Substitutions in a minibinder against a DUF1801 domain-containing protein

The target is a DUF1801 domain-containing protein from Chitinophaga, and the binder is a 92-residue minibinder.

Target sequence: MANKIDEFVTKLKHPLKAEIEEAIKIIRGASNDLDEDVKWGGPSFDYKEPMATMNPRITDYVVFIFHKGELIKDKSGLLEPAPKGKAYLKLHSMKEIKDNKMNIQNIVKTWIKIMNA

Starting binder, the first baseline: MSGKKLSREEFLKRLREIFKEVEKEFGVPIVDYAEDIVEEVEFLRNIKNGGFDIDDAEDVMFFVLMDFEDVDEELVERLLERVRELKEELAQ

Predicted structure:
Amino acid sequence: MANKIDEFVTKLKHPLKAEIEEAIKIIRGASNDLDEDVKWGGPSFDYKEPMATMNPRITDYVVFIFHKGELIKDKSGLLEPAPKGKAYLKLHSMKEIKDNKMNIQNIVKTWIKIMNA
Amino acid sequence: MSGKKLSREEFLKRLREIFKEVEKEFGVPIVDYAEDIVEEVEFLRNIKNGGFDIDDAEDVMFFVLMDFEDVDEELVERLLERVRELKEELAQ
């Protein structure tokens, strides 16, 4: 049986569904230790604490909300700082997602490093 | 489907009214969280002056409020019901 994120995405009606699938694959590929769930109607990734949740109601781009994103000192510039210590990863196209595979995975790995410290 | 555009002040005022009603129903002090909704919409939609759509509040409601310990899914669903009613009212 596929996990909850895979089941959610299979049924998802979204203009950027293929992009969402690729972004999830990239995040998942950064570590085998992420906990995956669907929380509050959105795919969620946790490592010790909540890391990121995708908001599927935004259809202009793929957005992951990193709940404590201010802790992730991302040198690539992909994480956009937001109020209350959050940061957003906004991905507008398949090309942007694939071109930034390593940068996205470094964000995830940095979160894991922080949580293990 | 877009609804009627609101100024920031009108948008916040209508949200605070809705949040106040639900605060009374649930006994949870949430009215000030309406500002967090407005800030999220501004950030995600890059809105400047009078371009707020009530649909934007609906799109972010869960994802803003999920980080507050005193808010549960039932309360957020109630807020969304009130937002949808406002959306219908504004579509006239």

Everything said here about structure and binding is computed, resting on a model's view of the interface and not on any laboratory measurement.

Problem: Trial 1 changes one residue in helix 3 of the starting binder. Does M66→H make the predicted binder–target association less stable?

Solution: Yes, the association is predicted to become less stable, so M66 stays in the baseline. M66 lies against the target's W40 and T53. H66 still meets W40 but trades T53 for the target's H67. Nearby, the binder's D67 gains a salt bridge with the target's K86, while F63 loses G42. A likely reason is that a polar ring suits this spot less well than a greasy, flexible chain.

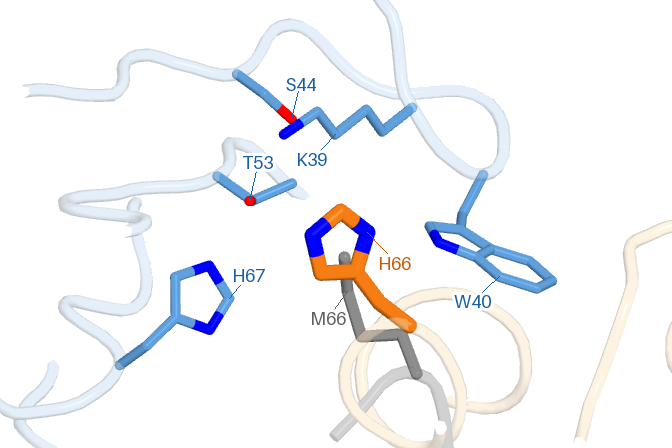
Close-up of M66→H, with the old side chain gray, the new one orange and the target's K39, W40, S44, T53 and H67 blue. Only one of the repeated predictions is pictured each time, with dashes for its possible hydrogen bonds; some don't hold up in repeat predictions, and the text doesn't count them.

Problem: Trial 2 returns to helix 3 and adds the loop residue after it. Choose one label for M66→E + D67→N: beneficial, detrimental, or neutral.

Solution: Detrimental, and by a large margin, in the model's prediction. The baseline is unchanged. There, M66 touches the target's W40 and T53, and D67 hydrogen-bonds to the target's H67. With both substitutions the model finds no arrangement it trusts, so there are no new contacts to read. Placing a negative charge where a greasy side chain sat may be part of the trouble, but the pair can't be separated.

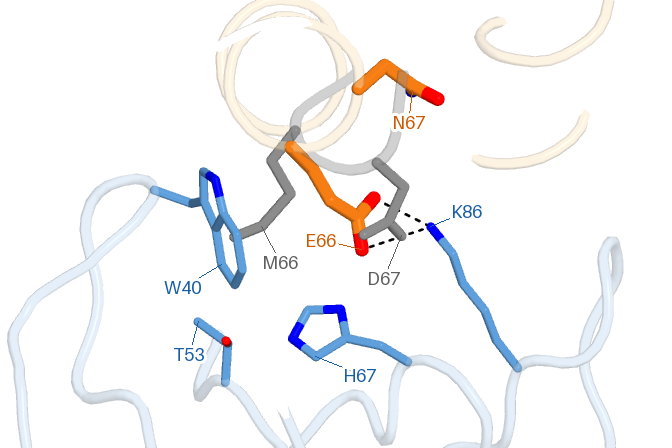
Close-up of M66→E + D67→N, with the target's W40, T53, H67 and K86.

Problem: Trial 3 moves to helix 4. Can you tell me whether E73→M improves or worsens predicted binding to the target?

Solution: Neither; it looks neutral in the prediction, and the baseline keeps E73. Both side chains rest against the target's W40. The one other difference is that the binder's F43, in helix 2, no longer reaches the target's A82. Since either residue can cover W40, the charge of E73 probably matters little here.

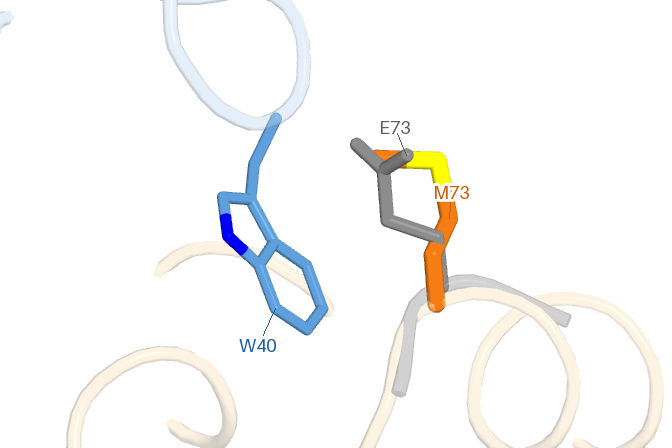
Close-up of E73→M, with the target's W40.

Problem: Trial 4 alters helices 2, 3 and 4 together. Does E40→R + E58→P + V76→T make the predicted association less stable?

Solution: Yes, it is predicted to become much less stable, and the baseline stands. In that baseline E40 forms a salt bridge with the target's K86 and also hydrogen-bonds to and rests on Y88. E58 pairs with the target's R57, and V76 lies on W40. The triple change leaves no dependable pose. R40 would bring a positive charge towards K86, which is a plausible cost, but no one substitution can be blamed.

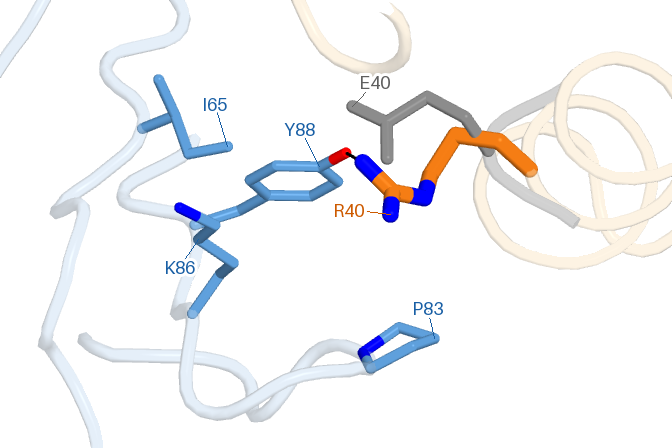
Close-up of E40→R, one of the three substitutions, with the target's I65, P83, K86 and Y88.

Problem: Trial 5 makes a small change in the loop between helices 3 and 4. Choose one label for V71→L: beneficial, detrimental, or neutral.

Solution: Detrimental, according to the prediction, so V71 remains. V71 only grazes the target's W40, and L71 has no lasting contact with the target at all. Elsewhere, F43 loses its backbone hydrogen bond to the target's K90, and D59 loses its salt bridge with R57. Those losses fit the result, though the contacts don't show how a slightly larger side chain causes them.

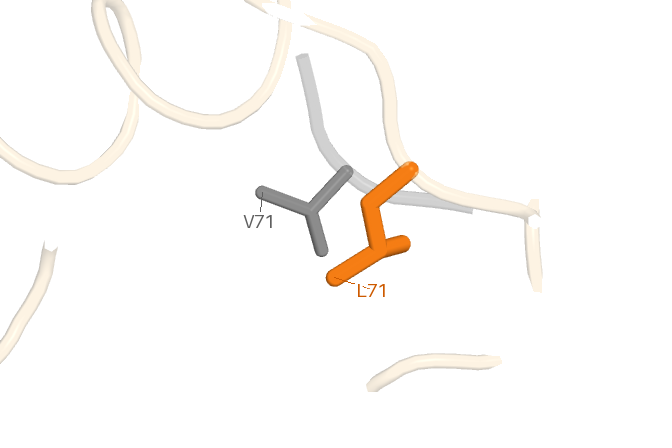
Close-up of V71→L, with no target residue close enough to be drawn.

Problem: Trial 6 takes the next residue in the same loop. Can you tell me whether D72→F improves or worsens predicted binding?

Solution: It worsens it, the model predicts, and D72 is kept. Before and after, residue 72 has only a glancing contact with the target's W40. Meanwhile the binder's E40 loses its salt bridge with the target's K86, and F63 lets go of G42. The large aromatic ring seems to earn nothing at W40 that would make up for this.

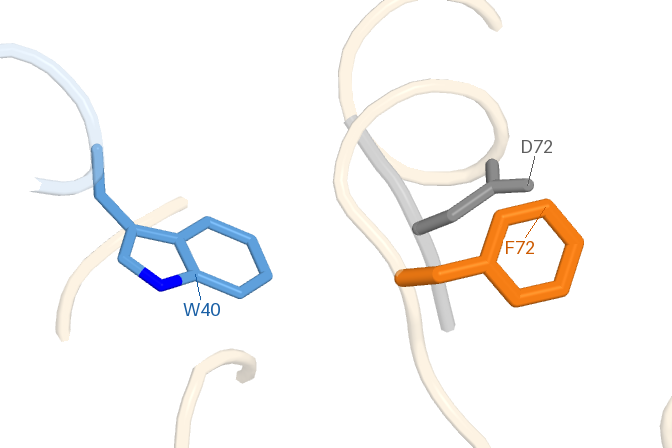
Close-up of D72→F, with the target's W40.

Problem: Trial 7 combines changes in helices 2, 3 and 4. Does L44→H + E58→D + E73→L make the predicted association less stable?

Solution: Yes, it is predicted to be less stable, and the baseline holds. L44 rests on the target's Y88, and its backbone hydrogen-bonds to Y61. H44 keeps both, adds a hydrogen bond to N55, and also touches N55, I58, V63 and I65. However, the whole pose shifts. D58 barely meets the target's R57, where E58 had a salt bridge, and L73 loses W40. E40 gives up its hydrogen bond to Y88, R45 its salt bridge with D60, and D59 its backbone bond to N55. F62 gains N55 and I65, and D36 gains contact with K84. The shorter acid at 58 may reach R57 less well, but the shift blurs any single cause.

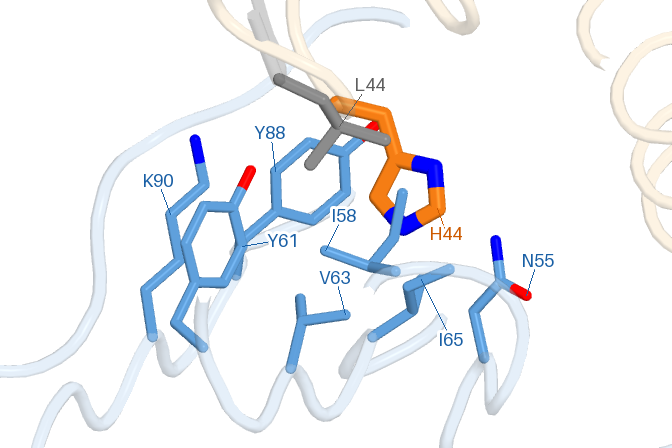
Close-up of L44→H, one of the three substitutions, with the target's N55, I58, Y61, V63, I65, Y88 and K90.

Problem: Trial 8 spans helix 3, the loop and helix 4. Choose one label for M66→S + V71→T + E73→M: beneficial, detrimental, or neutral.

Solution: Detrimental, strongly so in the prediction; nothing is carried forward. The baseline's M66 covers the target's W40 and T53, V71 brushes W40, and E73 rests on W40. The model gives no reliable pose for the triple change. E73→M looked neutral alone, so suspicion falls on the other two. S66 is much smaller and more polar than M66, which probably hurts, but this trial doesn't isolate it.

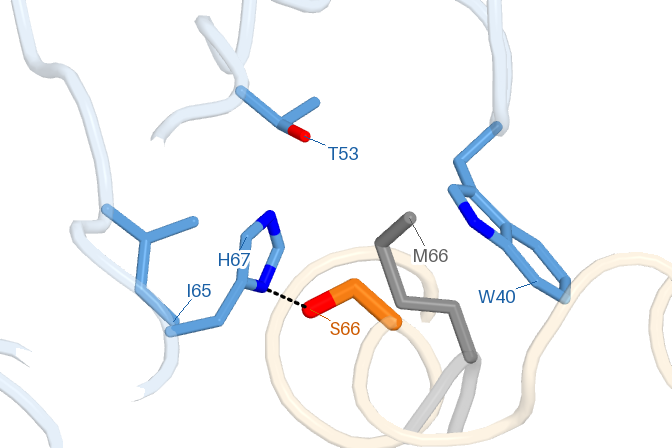
Close-up of M66→S, one of the three substitutions, with the target's W40, T53, I65 and H67.

Problem: Trial 9 swaps two acidic residues for their acidic cousins, in helices 2 and 4. Can you tell me whether D36→E + E73→D improves or worsens predicted binding?

Solution: It worsens it, by the model's reckoning, and the baseline is unchanged. E36 keeps D36's salt bridge with the target's K84. D73, one carbon shorter than E73, only skims W40. Around them, F63 swaps G42 and P56 for M54, and D67 trades its hydrogen bond to the target's H67 for a salt bridge with K86. The binder's R84 also comes near the target's R57, two like charges. The shorter reach at 73 may contribute, but the pair isn't separated.

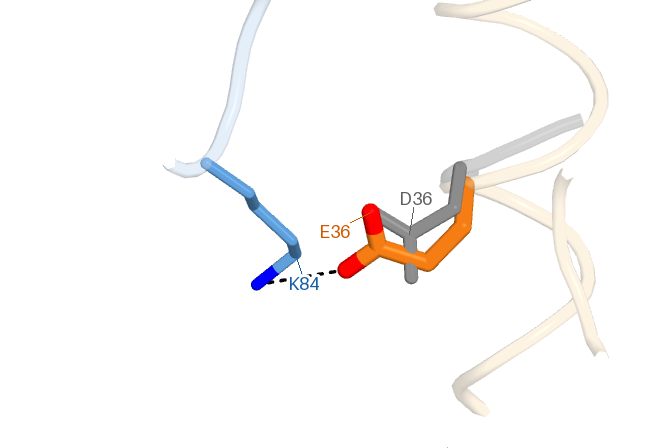
Close-up of D36→E, one of the two substitutions, with the target's K84.

Problem: Trial 10 pairs helix 3 with helix 4. Does D59→Q + E73→V make the predicted association less stable?

Solution: Yes, the prediction is a less stable association, so D59 and E73 stay. D59 has a salt bridge with the target's R57 and a backbone hydrogen bond to N55. Q59 keeps the backbone bond and still lies on R57, adding I58, but being uncharged it can't form the salt bridge. V73 still covers W40. F62 gains R57 and F63 gains M54, while F63 loses G42 and P56, and E40 loses its salt bridge with K86. The contacts don't say which substitution costs more.

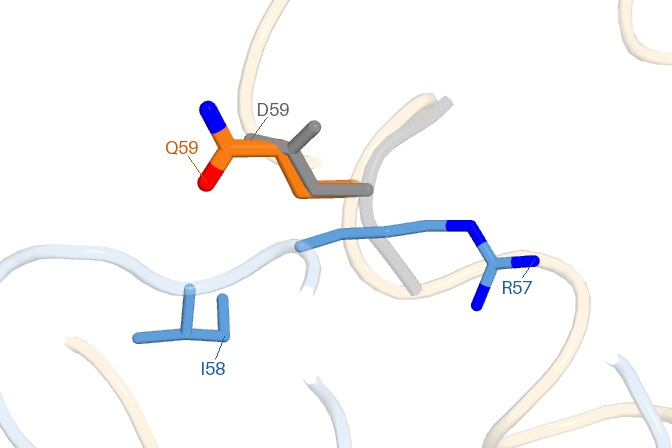
Close-up of D59→Q, one of the two substitutions, with the target's R57 and I58.

Problem: Trial 11 replaces an aromatic residue in helix 3. Choose one label for F63→T: beneficial, detrimental, or neutral.

Solution: Beneficial, in the model's prediction, and T63 joins the baseline. F63 spreads over the target's G41, G42, T53, N55 and P56. T63 touches fewer residues, N55 and I65, but hydrogen-bonds to N55. F43 loses A82 along the way. A small, polar side chain probably suits N55 better than a large ring does.

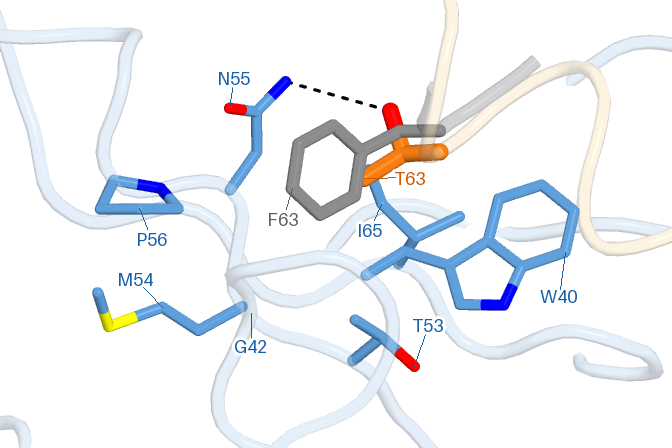
Close-up of F63→T, with the target's W40, G42, T53, M54, N55, P56 and I65.

Problem: Trial 12 builds on T63, with changes in helices 2 and 3. Can you tell me whether F43→M + D59→N improves or worsens predicted binding?

Solution: It improves it, the model predicts, and both substitutions enter the baseline. F43 rests on the target's P83 and Y88; M43 meets E80, A82 and Y88. The backbone hydrogen bond from residue 43 to K90 survives. N59 keeps its backbone bond to N55 and its contact with R57 but gives up the salt bridge. R45 gains I58. Flexible, greasy M43 may fit its surroundings better, though the gain belongs to the pair.

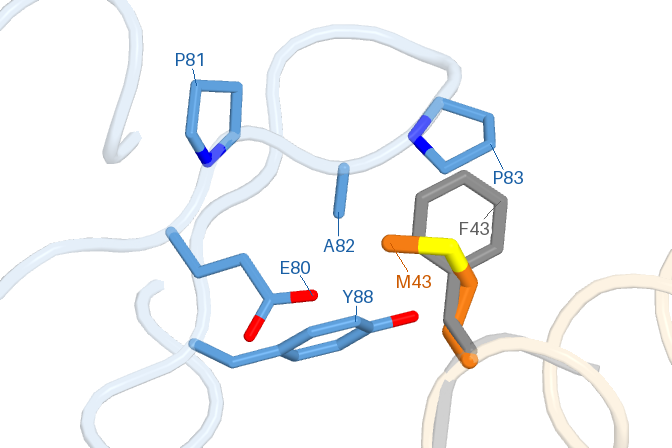
Close-up of F43→M, one of the two substitutions, with the target's E80, P81, A82, P83 and Y88.

Problem: Trial 13 tests helix 1, with T63, M43 and N59 in place. Does R16→K make the predicted association less stable?

Solution: No, stability is predicted to be about the same, and R16 is kept. Neither side chain has a lasting contact with the target. Swapping one positive charge for another away from the interface would be expected to change little.

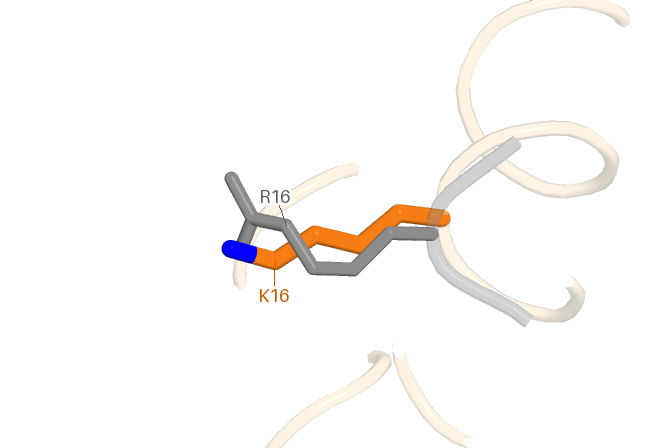
Close-up of R16→K, with no target residue close enough to be drawn.

Problem: Trial 14 pairs helix 2 with the loop after helix 3. Choose one label for M43→Q + F68→L: beneficial, detrimental, or neutral.

Solution: Detrimental, and heavily so in the prediction; M43 and F68 remain. Q43 keeps the target's Y88 and the backbone bond to K90 but loses E80 and A82. Residue 68 has no steady target contact in either form. R45 loses I58, T63 loses N55 and M66 loses K39, while D67 gains H67. Polar Q43 may suit this greasy patch poorly, but the contact changes look too modest to explain so large a drop.

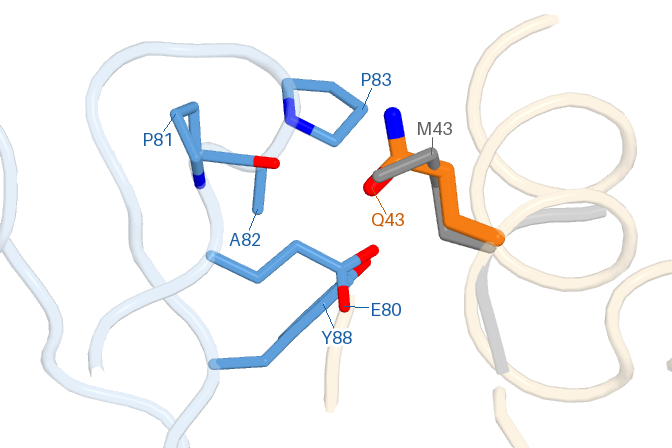
Close-up of M43→Q, one of the two substitutions, with the target's E80, P81, A82, P83 and Y88.

Problem: Trial 15 tests that loop position alone. Can you tell me whether F68→E improves or worsens predicted binding?

Solution: It worsens it, on the model's account, so F68 stays. This is despite a new salt bridge between E68 and the target's K84. M66 also gains I65, and D67 gains H67 and K86. Against that, E40 loses its salt bridge with K86, M43 loses E80 and R45 loses I58. One possibility is that the added negative charge disturbs the existing charge pairing nearby.

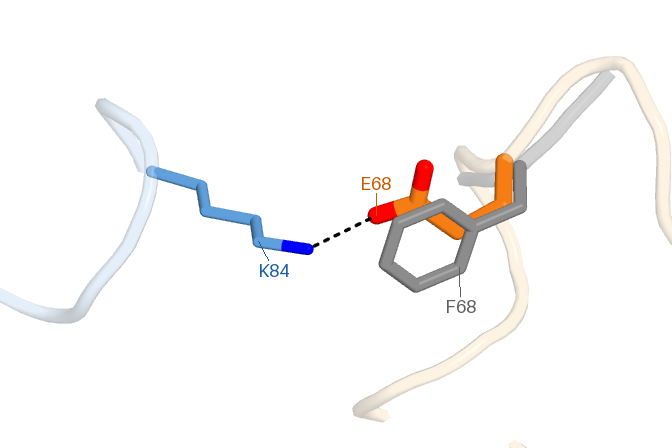
Close-up of F68→E, with the target's K84.

Problem: Trial 16 changes two residues in helix 2 and one in helix 3. Does I37→V + E39→I + V64→A make the predicted association less stable?

Solution: No, the association is predicted to become more stable, and all three substitutions join the baseline. Their own contacts are slight: V37 has none that lasts, I39 grazes the target's P83 just as E39 did, and A64 brushes K86. Elsewhere, the backbone of T63 gains a hydrogen bond to K86, M66 gains I65 and D67 gains H67. D36 loses its salt bridge with K84, M43 loses E80 and T63 loses N55 packing. A greasy I39 may be more at home beside P83, but the contacts don't show which substitution helps.

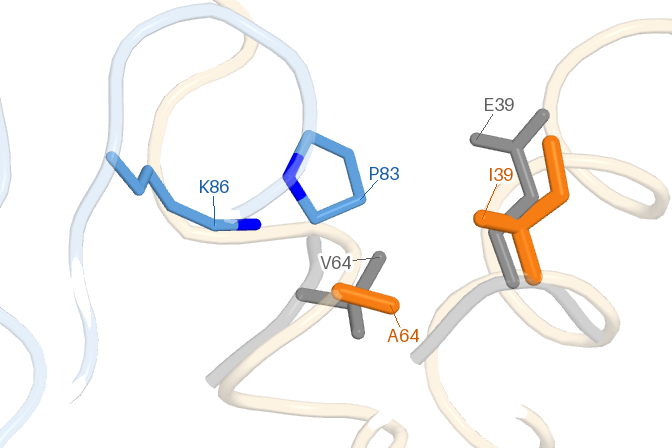
Close-up of E39→I + V64→A, two of the three substitutions, with the target's P83 and K86.

Problem: Trial 17 revisits helix 3 on this new baseline. Choose one label for M66→R: beneficial, detrimental, or neutral.

Solution: Detrimental, the model predicts, and M66 is retained. M66 now touches the target's W40, T53, I65 and H67. R66 makes plenty of contacts of its own: a salt bridge with D46, hydrogen bonds to S44 and T53, and packing on W40, P50 and H67. But it also sits near K39, another positive charge, and leaves I65. D36 regains its salt bridge with K84, M43 gains A82 and L44 gains I58, while R45 loses its salt bridge with D60 and T63 its backbone bond to K86. The clash of like charges may be one cost.

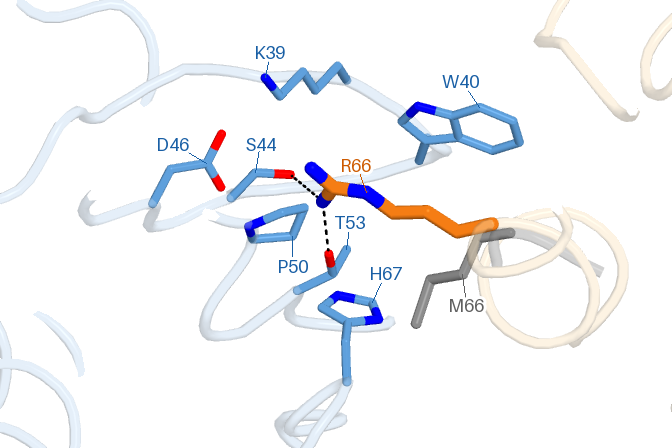
Close-up of M66→R, with the target's K39, W40, S44, D46, P50, T53 and H67.

Problem: Trial 18 changes helix 2 once and helix 3 twice. Can you tell me whether I39→V + E58→D + M66→P improves or worsens predicted binding?

Solution: It worsens it greatly, in the prediction, and the baseline doesn't move. V39 rests on the target's P83, and D58 keeps the salt bridge with R57. P66, however, loses all four of M66's target contacts. D67 loses H67, and F68 loses K84. D36 regains K84 and M43 gains A82. P66 is the likeliest culprit, being short and a poor fit for most helices, but the three were tested together.

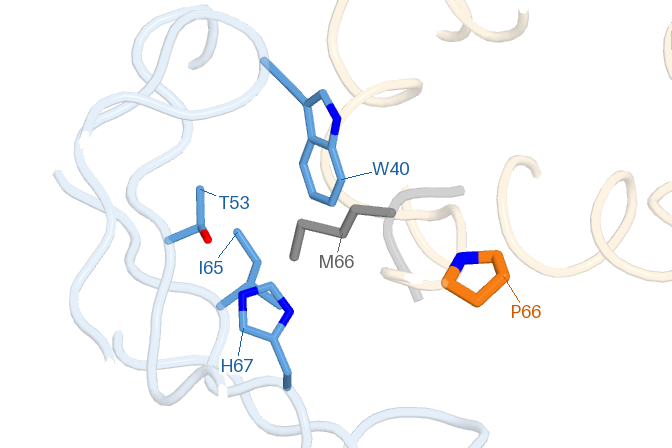
Close-up of M66→P, one of the three substitutions, with the target's W40, T53, I65 and H67.

The best design overall is the baseline set in trial 16, predicted to be far better than the start. It carries I37→V, E39→I, F43→M, D59→N, F63→T and V64→A.

Final binder: MSGKKLSREEFLKRLREIFKEVEKEFGVPIVDYAEDVVIEVEMLRNIKNGGFDIDDAENVMFTALMDFEDVDEELVERLLERVRELKEELAQ

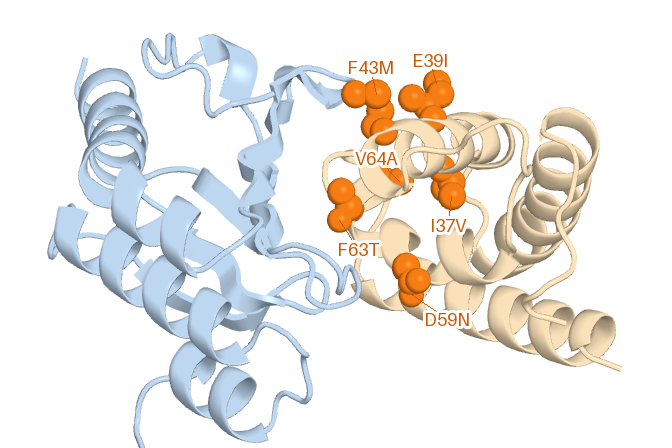
The whole final complex, with the target pale blue, the binder pale orange and the side chains that differ from the start shown as orange spheres.

What does this target want from a binder? The predictions favor a greasy, flexible side chain at 66, against the target's W40, T53, I65 and H67. H and R each do worse there alone, and E, S and P do worse in company. At 63 they favor a small, polar T beside N55 over a large F. At 43 they favor M near P83 and Y88, with the backbone bonded to K90, though M arrived with N59 and the poor result for Q came with F68→L.

Charge matters around the edges. E40 faces K86 and Y88, E58 faces R57, and R45 faces D60. Keeping these charges is sensible, although 40 and 58 were changed only in groups and 45 never was. The salt bridges at D36 and D59 seem less essential, since both are absent from the best design. Residue 59 still holds N55 through its backbone.

L44 and F62 supply further greasy contact, with Y88 and W40 respectively; L44 was changed only in a group, and F62 not at all. Position 73 looks tolerant, as M matches E there. In the loop, the predictions favor leaving V71, D72 and F68 alone. Above all, they advise against charge or proline at 66, and against counting a new salt bridge or a longer list of contacts as a gain in itself.